# Substitutions in a nanobody against a bacterial molecular ruler co-factor

The target was the bacterial protein known as molecular ruler co-factor for RNA new fold.

Target sequence: MVRKRVPLRMCAGCGEMKPKKELVRVVKAPDQKDEDGRVVRPGEISLDPTGRKPGRGAYVCRDINCLRAARKARRLERAFSCQIPAEVYDRLEEEIGK

Starting nanobody sequence: EVQLVESGGGLVQPGGSLRLSCVGSGRGFSLYAVGWYRQAPGQEPEFLARIFDPSDIRYADSVKGRFTISRDLAKSTVYLQMDYLKPEDTAVYYCNAALFTDLDAAWGQGTQVTVSS

Co-folded model of the target and the binder:
Amino acid sequence: MVRKRVPLRMCAGCGEMKPKKELVRVVKAPDQKDEDGRVVRPGEISLDPTGRKPGRGAYVCRDINCLRAARKARRLERAFSCQIPAEVYDRLEEEIGK
Amino acid sequence: EVQLVESGGGLVQPGGSLRLSCVGSGRGFSLYAVGWYRQAPGQEPEFLARIFDPSDIRYADSVKGRFTISRDLAKSTVYLQMDYLKPEDTAVYYCNAALFTDLDAAWGQGTQVTVSS
Repeated sequence: MVRKRVPLRMCAGCGEMKPKKELVRVVKAPDQKDEDGRVVRPGEISLDPTGRKPGRGAYVCRDINCLRAARKARRLERAFSCQIPAEVYDRLEEEIGK
Repeated sequence: EVQLVESGGGLVQPGGSLRLSCVGSGRGFSLYAVGWYRQAPGQEPEFLARIFDPSDIRYADSVKGRFTISRDLAKSTVYLQMDYLKPEDTAVYYCNAALFTDLDAAWGQGTQVTVSS
């Protein structure tokens, strides 16, 4: 039986299950909504190195190639249920490459 | 919450075939990637195959060409067709359902496959 002893997450790029500490979290912050429940301002998408940012998280390896693979396969869009502009991806890639 | 049940294991002769089933239940199972792993006693778990959808399938090199993963969304089932089985394929086979999000993967209980004459 495969038993989980440490939290594992799937990398959105390579699709491998890895300990959470080996991955970086990408977060979509909560949308700002009005009193009718309409989205006034969409949540920002950013890297979350501490894992403490509020919102919906997705994981990738600390490897720019995994982020690029996730971008090509549109896996973050699937995880966040939203379109992701190229400029957002460009910023994420620049940050993960440092 | 997603729950998984594997079935289809058993005893088979070398060169034979088996089809494993992984039946999923729970909200959103159709959105999960489903993978197969195996583990023999005293060994690390080995990844075998994963399917998101028919255009996004991955196989481990060790089983490529012999194992085929497929998915029937209407039946909420993922299959692993295993052909040309060898004694080295003897293991407990597990499926899992995962997303690359904050949610933990769900794992099945495992099904034993034994390849022996």

All structures and binding outcomes described here were predicted by computation, and none was measured.

Candidate 1 changed the binder from A to T at position 98 and F to I at position 100, both in CDR3. A98 had grazed target M10 and M17, while F100 lay against target M10, A12, R75, R78 and A79 and shared a backbone hydrogen bond with target Y59. The pair was predicted to be deleterious. No reliable bound structure emerged, and neither substitution could be blamed alone.

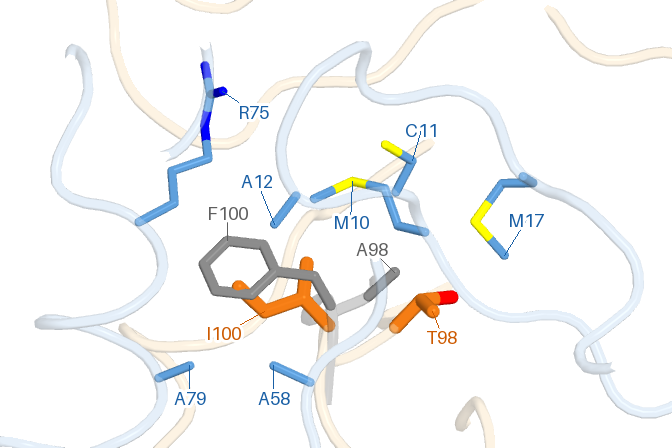
A to T at position 98 and F to I at position 100 near target M10, A12, M17 and R75, with old side chains gray, new ones orange and target residues blue. Here and below, any dashes link polar atoms that lie close in one sampled model; only those that persist from model to model count as bonds in the text.

Candidate 2 combined R to K at position 58 in CDR2 with A to I at position 105 in CDR3. R58 had bonded to the backbone of target C14 and formed a salt bridge with target E16, while A105 skimmed target M17. The combination was predicted to be neutral. K58 kept only the hydrogen bond, I105 met target L8, R9 and M17, and some packing was lost elsewhere, so gains and losses may have cancelled.

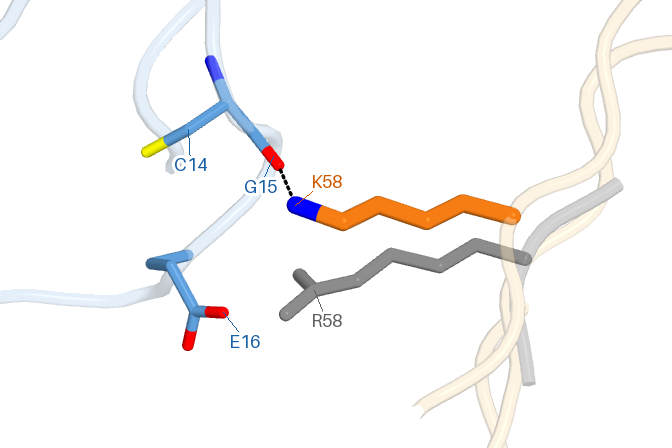
R to K at position 58, beside target C14, G15 and E16.

Candidate 3 carried A to L at position 98, where alanine sat just within reach of target M10 and M17. Predicted binding was weaker. The complex could not be placed with confidence, perhaps because the methionines left too little room for a larger side chain, even a hydrophobic one.

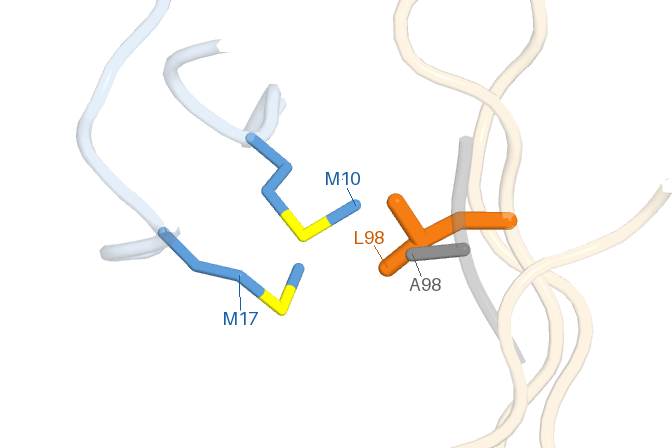
A to L at position 98, beside target M10 and M17.

Candidate 4 paired A to L at position 98, next to the same methionines, with D to Y at position 104 in CDR3, where aspartate had formed a salt bridge with target R9. It underperformed in silico and gave no dependable structure. Removing the charge may have compounded any crowding.

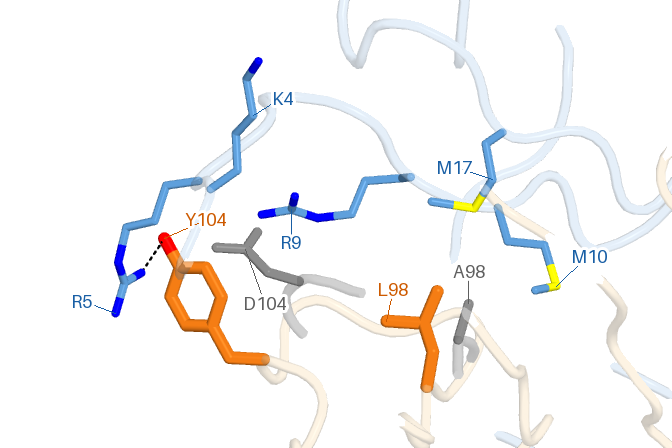
A to L at position 98 and D to Y at position 104, near target R9, M10 and M17.

Candidate 5 introduced D to N at position 56 in CDR2 and D to F at position 104. These aspartates had paired with target R75 and R9, respectively. The substitutions were expected to reduce affinity. The binding geometry was uncertain, but neither new side chain could offset an arginine's charge.

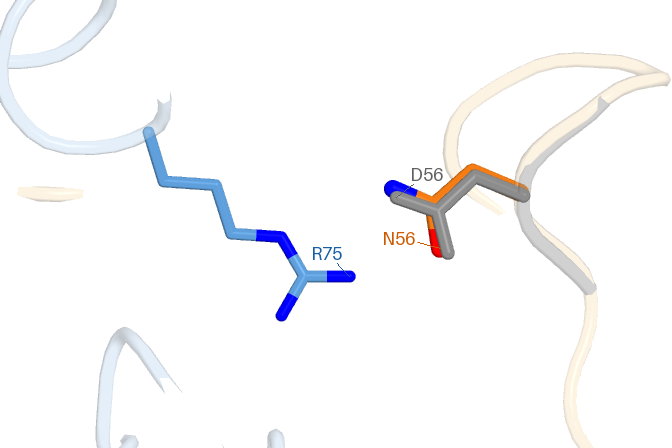
D to N at position 56 near target R75, overlaid on the earlier design's pose.

Candidate 6 joined R to Y at position 58 with N to L at position 96 in CDR3. R58 had engaged target C14 and E16, and N96 had brushed target M17. The pair was predicted to be tolerated without gain, leaving the starting design as the running best. Y58 made no lasting contact, while L96 rested on target M17, possibly compensating with hydrophobic packing.

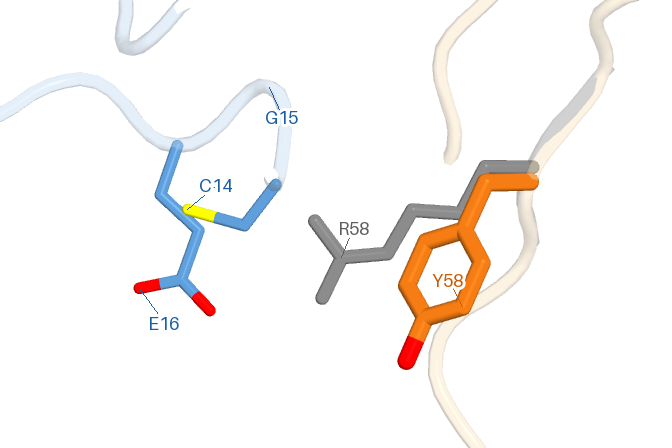
R to Y at position 58, beside target C14, G15 and E16.

Candidate 7 carried F to S at position 100, removing the ring that lay among target M10, A12, R75, R78 and A79. Predicted binding was much stronger, and this became the running best. S100 retained contact with target A12 and the backbone bond to target Y59. Binder T101 stopped packing against target A79, but the framework gained: Y37 lay against target M17 and bonded to its backbone, and F47 met target E16. In this background, the smaller residue probably let the nanobody settle differently.

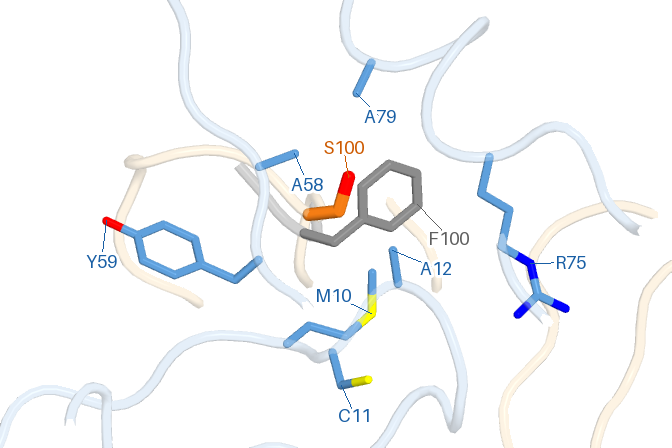
F to S at position 100, among target M10, A12, Y59, R75 and A79.

Candidate 8 introduced R to L at position 50 in CDR2. The arginine had rested on target M10 and G15 and hydrogen-bonded to the latter's backbone. The substitution was predicted to be highly damaging. L50 touched only target G15, and binder F47 and N96 lost their packing, although contacts appeared at binder R58 and T101. Arginine's length and hydrogen-bonding tip, which leucine lacks, probably suited this exposed backbone.

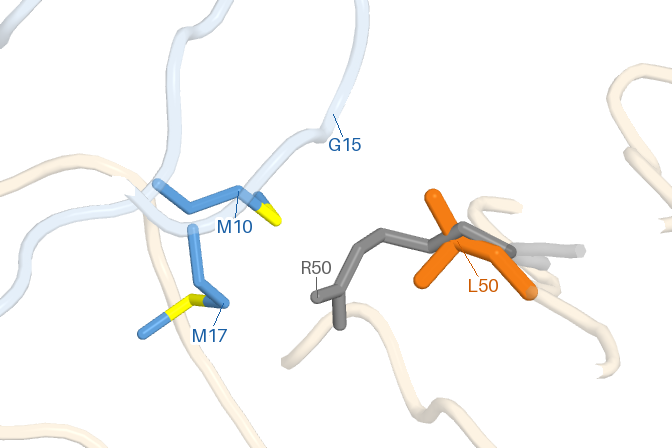
R to L at position 50, near target M10, G15 and M17.

Candidate 9 changed S to Y at position 100, where serine touched target A12 and bonded through its backbone to target Y59. It underperformed in silico by a wide margin. Y100 kept those contacts, reached target M10, R75 and A79, and bonded to the R75 backbone, but binder Y37 and F47 disengaged. The local gains apparently did not repay the loss of the framework contacts.

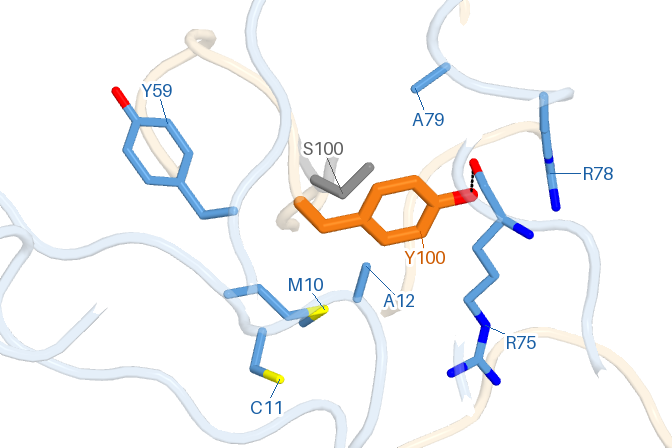
S to Y at position 100, among target M10, A12, Y59, R75 and A79.

Candidate 10 combined N to I at position 96 with T to Y at position 101 in CDR3. In the running best, N96 lay against target M17, and T101 only skirted target R9, G57, A58, Y59 and A79. Predicted binding was much weaker. With no trustworthy complex, the cause remained unclear, though either branching or added bulk could have interfered.

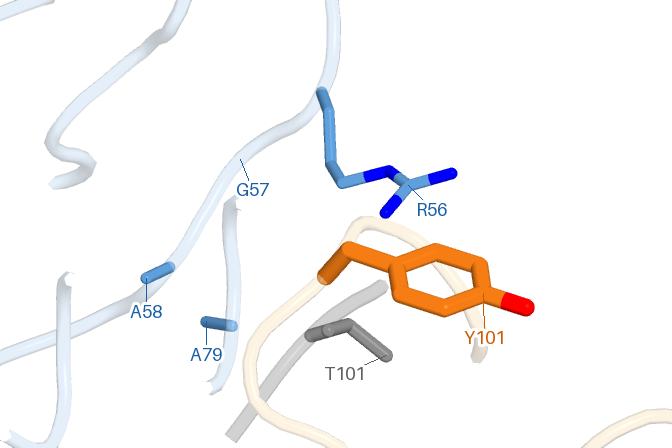
T to Y at position 101, near target R56, G57, A58 and A79.

Candidate 11 carried N to W at position 96, replacing the asparagine that rested on target M17. This was expected to reduce affinity sharply. No reliable binding arrangement was found. Since leucine had been tolerated in an earlier pair, the size of tryptophan was a likelier problem than its hydrophobicity.

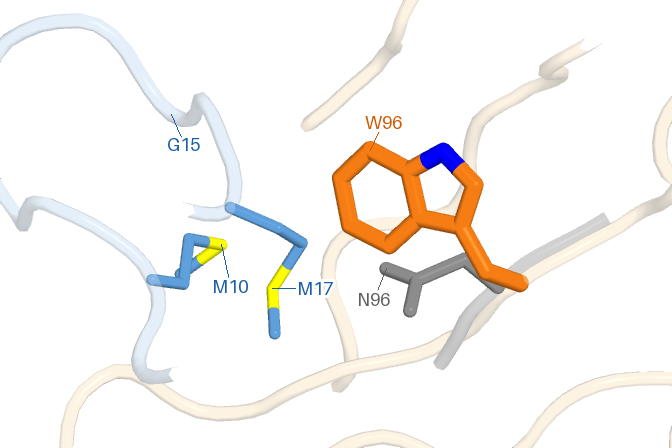
N to W at position 96, near target M10, G15 and M17.

Candidate 12 introduced A to R at position 98 and L to I at position 103 in CDR3. A98 had sat against target M10, while L103 scarcely reached target R9. The pair was predicted to be strongly deleterious, and its placement was uncertain. A long, charged residue at position 98 fitted the suspicion of crowding there, although its effect was not isolated.

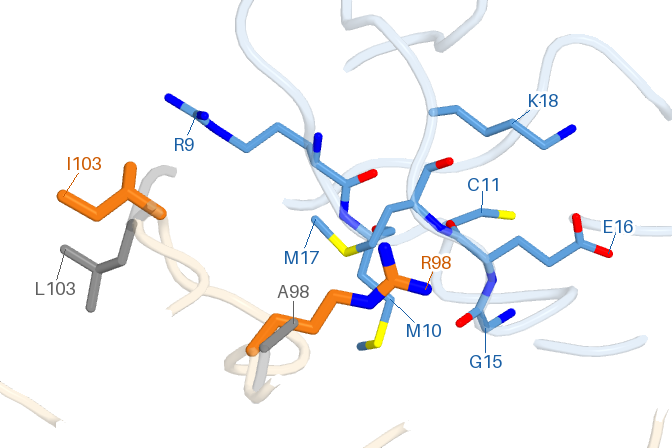
A to R at position 98 and L to I at position 103 near target R9, M10 and M17, overlaid on the earlier design's pose.

Candidate 13 changed D to E at position 102 in CDR3. The aspartate had formed a salt bridge with target R25 and hydrogen bonds with target G57 and Y59, and its backbone bonded to target R9. The substitution was predicted to be neutral and was not carried forward. E102 kept only the backbone bond, so the contacts did not explain the tolerance. Retaining negative charge near a basic surface may have sufficed.

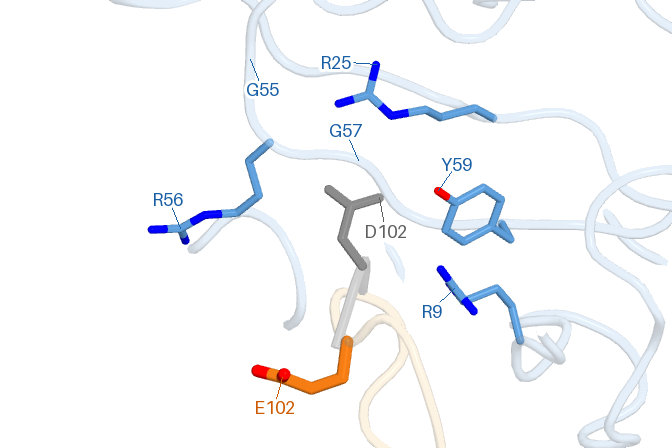
D to E at position 102, near target R9, R25, G57 and Y59.

Candidate 14 carried F to L at position 52 in CDR2, where the ring had covered target M10, G15 and R75. Predicted binding was far weaker. No well-defined complex resulted, suggesting that leucine could not replace a broad aromatic face against the methionine and arginine side chains.

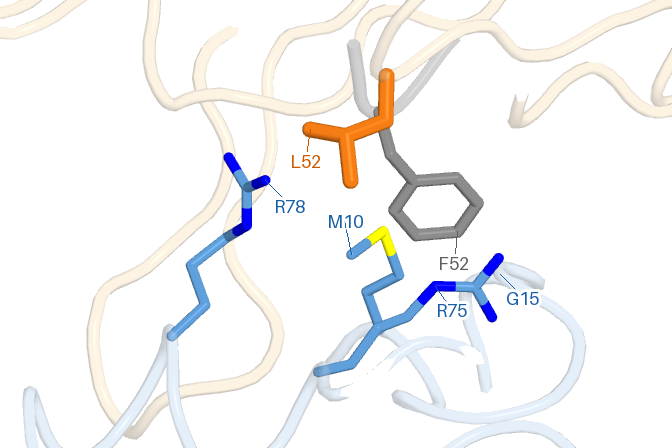
F to L at position 52, near target M10, G15, R75 and R78.

Candidate 15 paired F to L at position 52 with S to A at position 100. F52 had contacted target M10, G15 and R75, and S100 target A12 and Y59. It greatly underperformed in silico, with no dependable structure. Loss of the ring could account for this by itself, leaving the effect of alanine unknown.

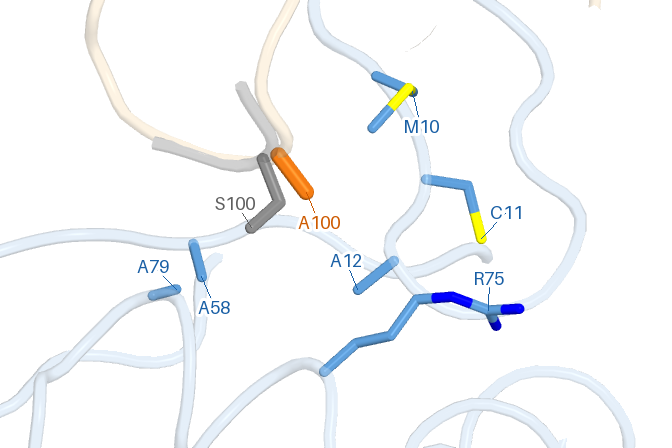
S to A at position 100, near target M10, A12, A58 and A79.

Candidate 16 combined D to Q at position 53 in CDR2 with L to K at position 103. D53 had formed a salt bridge with target R78, and L103 had grazed target R9. The pair was predicted to be advantageous and joined S100 in the running best. Q53 lay along target R78, while K103 remained at the fringe of target R9. Binder A98 gained packing against target M17, and binder D102 lost its bond to target G57. A subtle repositioning may have helped, but neither substitution could be credited alone.

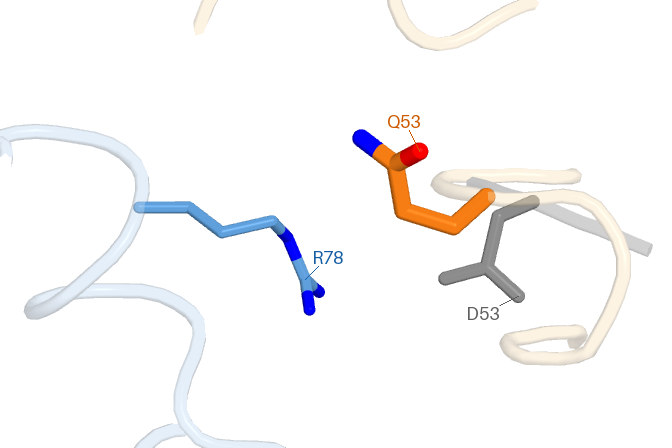
D to Q at position 53, beside target R78.

Candidate 17 introduced S to F at position 100 and T to E at position 101. S100 by then held only its backbone bond to target Y59, and T101 lightly touched target R9, G57 and Y59. The pair was expected to enhance affinity and was carried forward. F100 gave up the backbone bond but nestled among target M10, A12, A58, R75 and A79, and the framework stayed engaged. E101 made little contact, while binder D102 traded its links to target R9 and R25 for salt bridges with target R9 and K20. The altered background may have let ring and framework fit together, with the added negative charge suiting the basic surroundings, but these contributions were not separated.

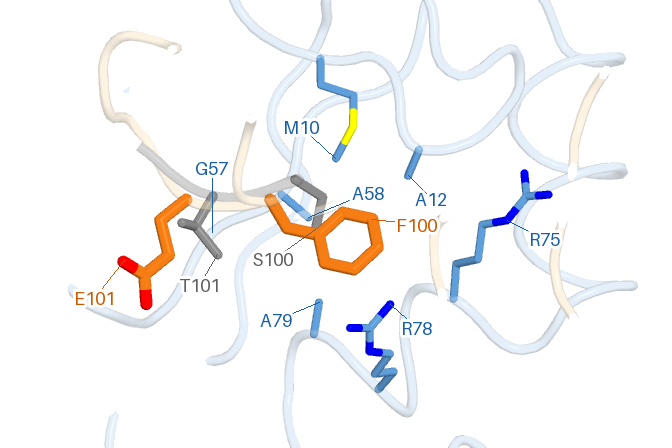
S to F at position 100 and T to E at position 101, near target M10, A12, G57, A58, R75 and A79.

Candidate 17 was the best design overall, with much stronger predicted binding than the start. Its net substitutions were D to Q at position 53, T to E at position 101 and L to K at position 103, since position 100 had returned to phenylalanine.

Final nanobody sequence: EVQLVESGGGLVQPGGSLRLSCVGSGRGFSLYAVGWYRQAPGQEPEFLARIFQPSDIRYADSVKGRFTISRDLAKSTVYLQMDYLKPEDTAVYYCNAALFEDKDAAWGQGTQVTVSS

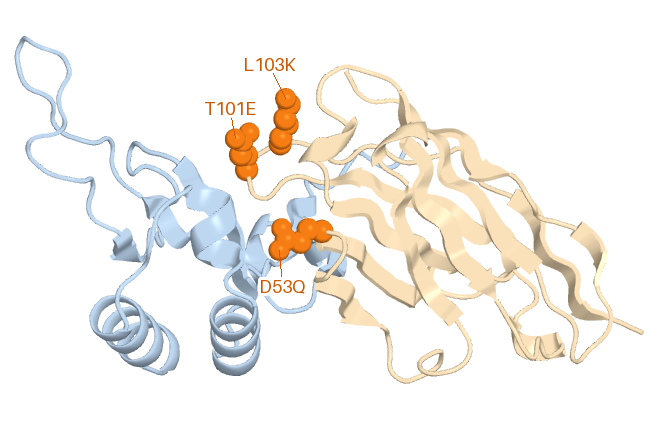
The whole final complex, with the target pale blue, the binder pale orange and side chains that differ from the start as orange spheres.

The predictions favored a binder that enclosed target M10 and M17 and hydrogen-bonded to the nearby backbone. On the binder, that meant aromatic F52, long and polar R50, small A98 and a moderately sized residue at position 96, supported by framework Y37 and F47. Acidic residues at binder positions 56, 102 and 104 complemented target R75, R9 and K20, whereas the salt bridges at binder positions 53 and 58 appeared dispensable. Position 100 depended on context, with serine favored in the starting background and phenylalanine in the company of Q53, E101 and K103. The predictions argued against leucine at position 50 or 52, enlarging position 98, tryptophan at position 96, removing the charges at positions 56 and 104 together, and gaining loop contacts at the framework's expense.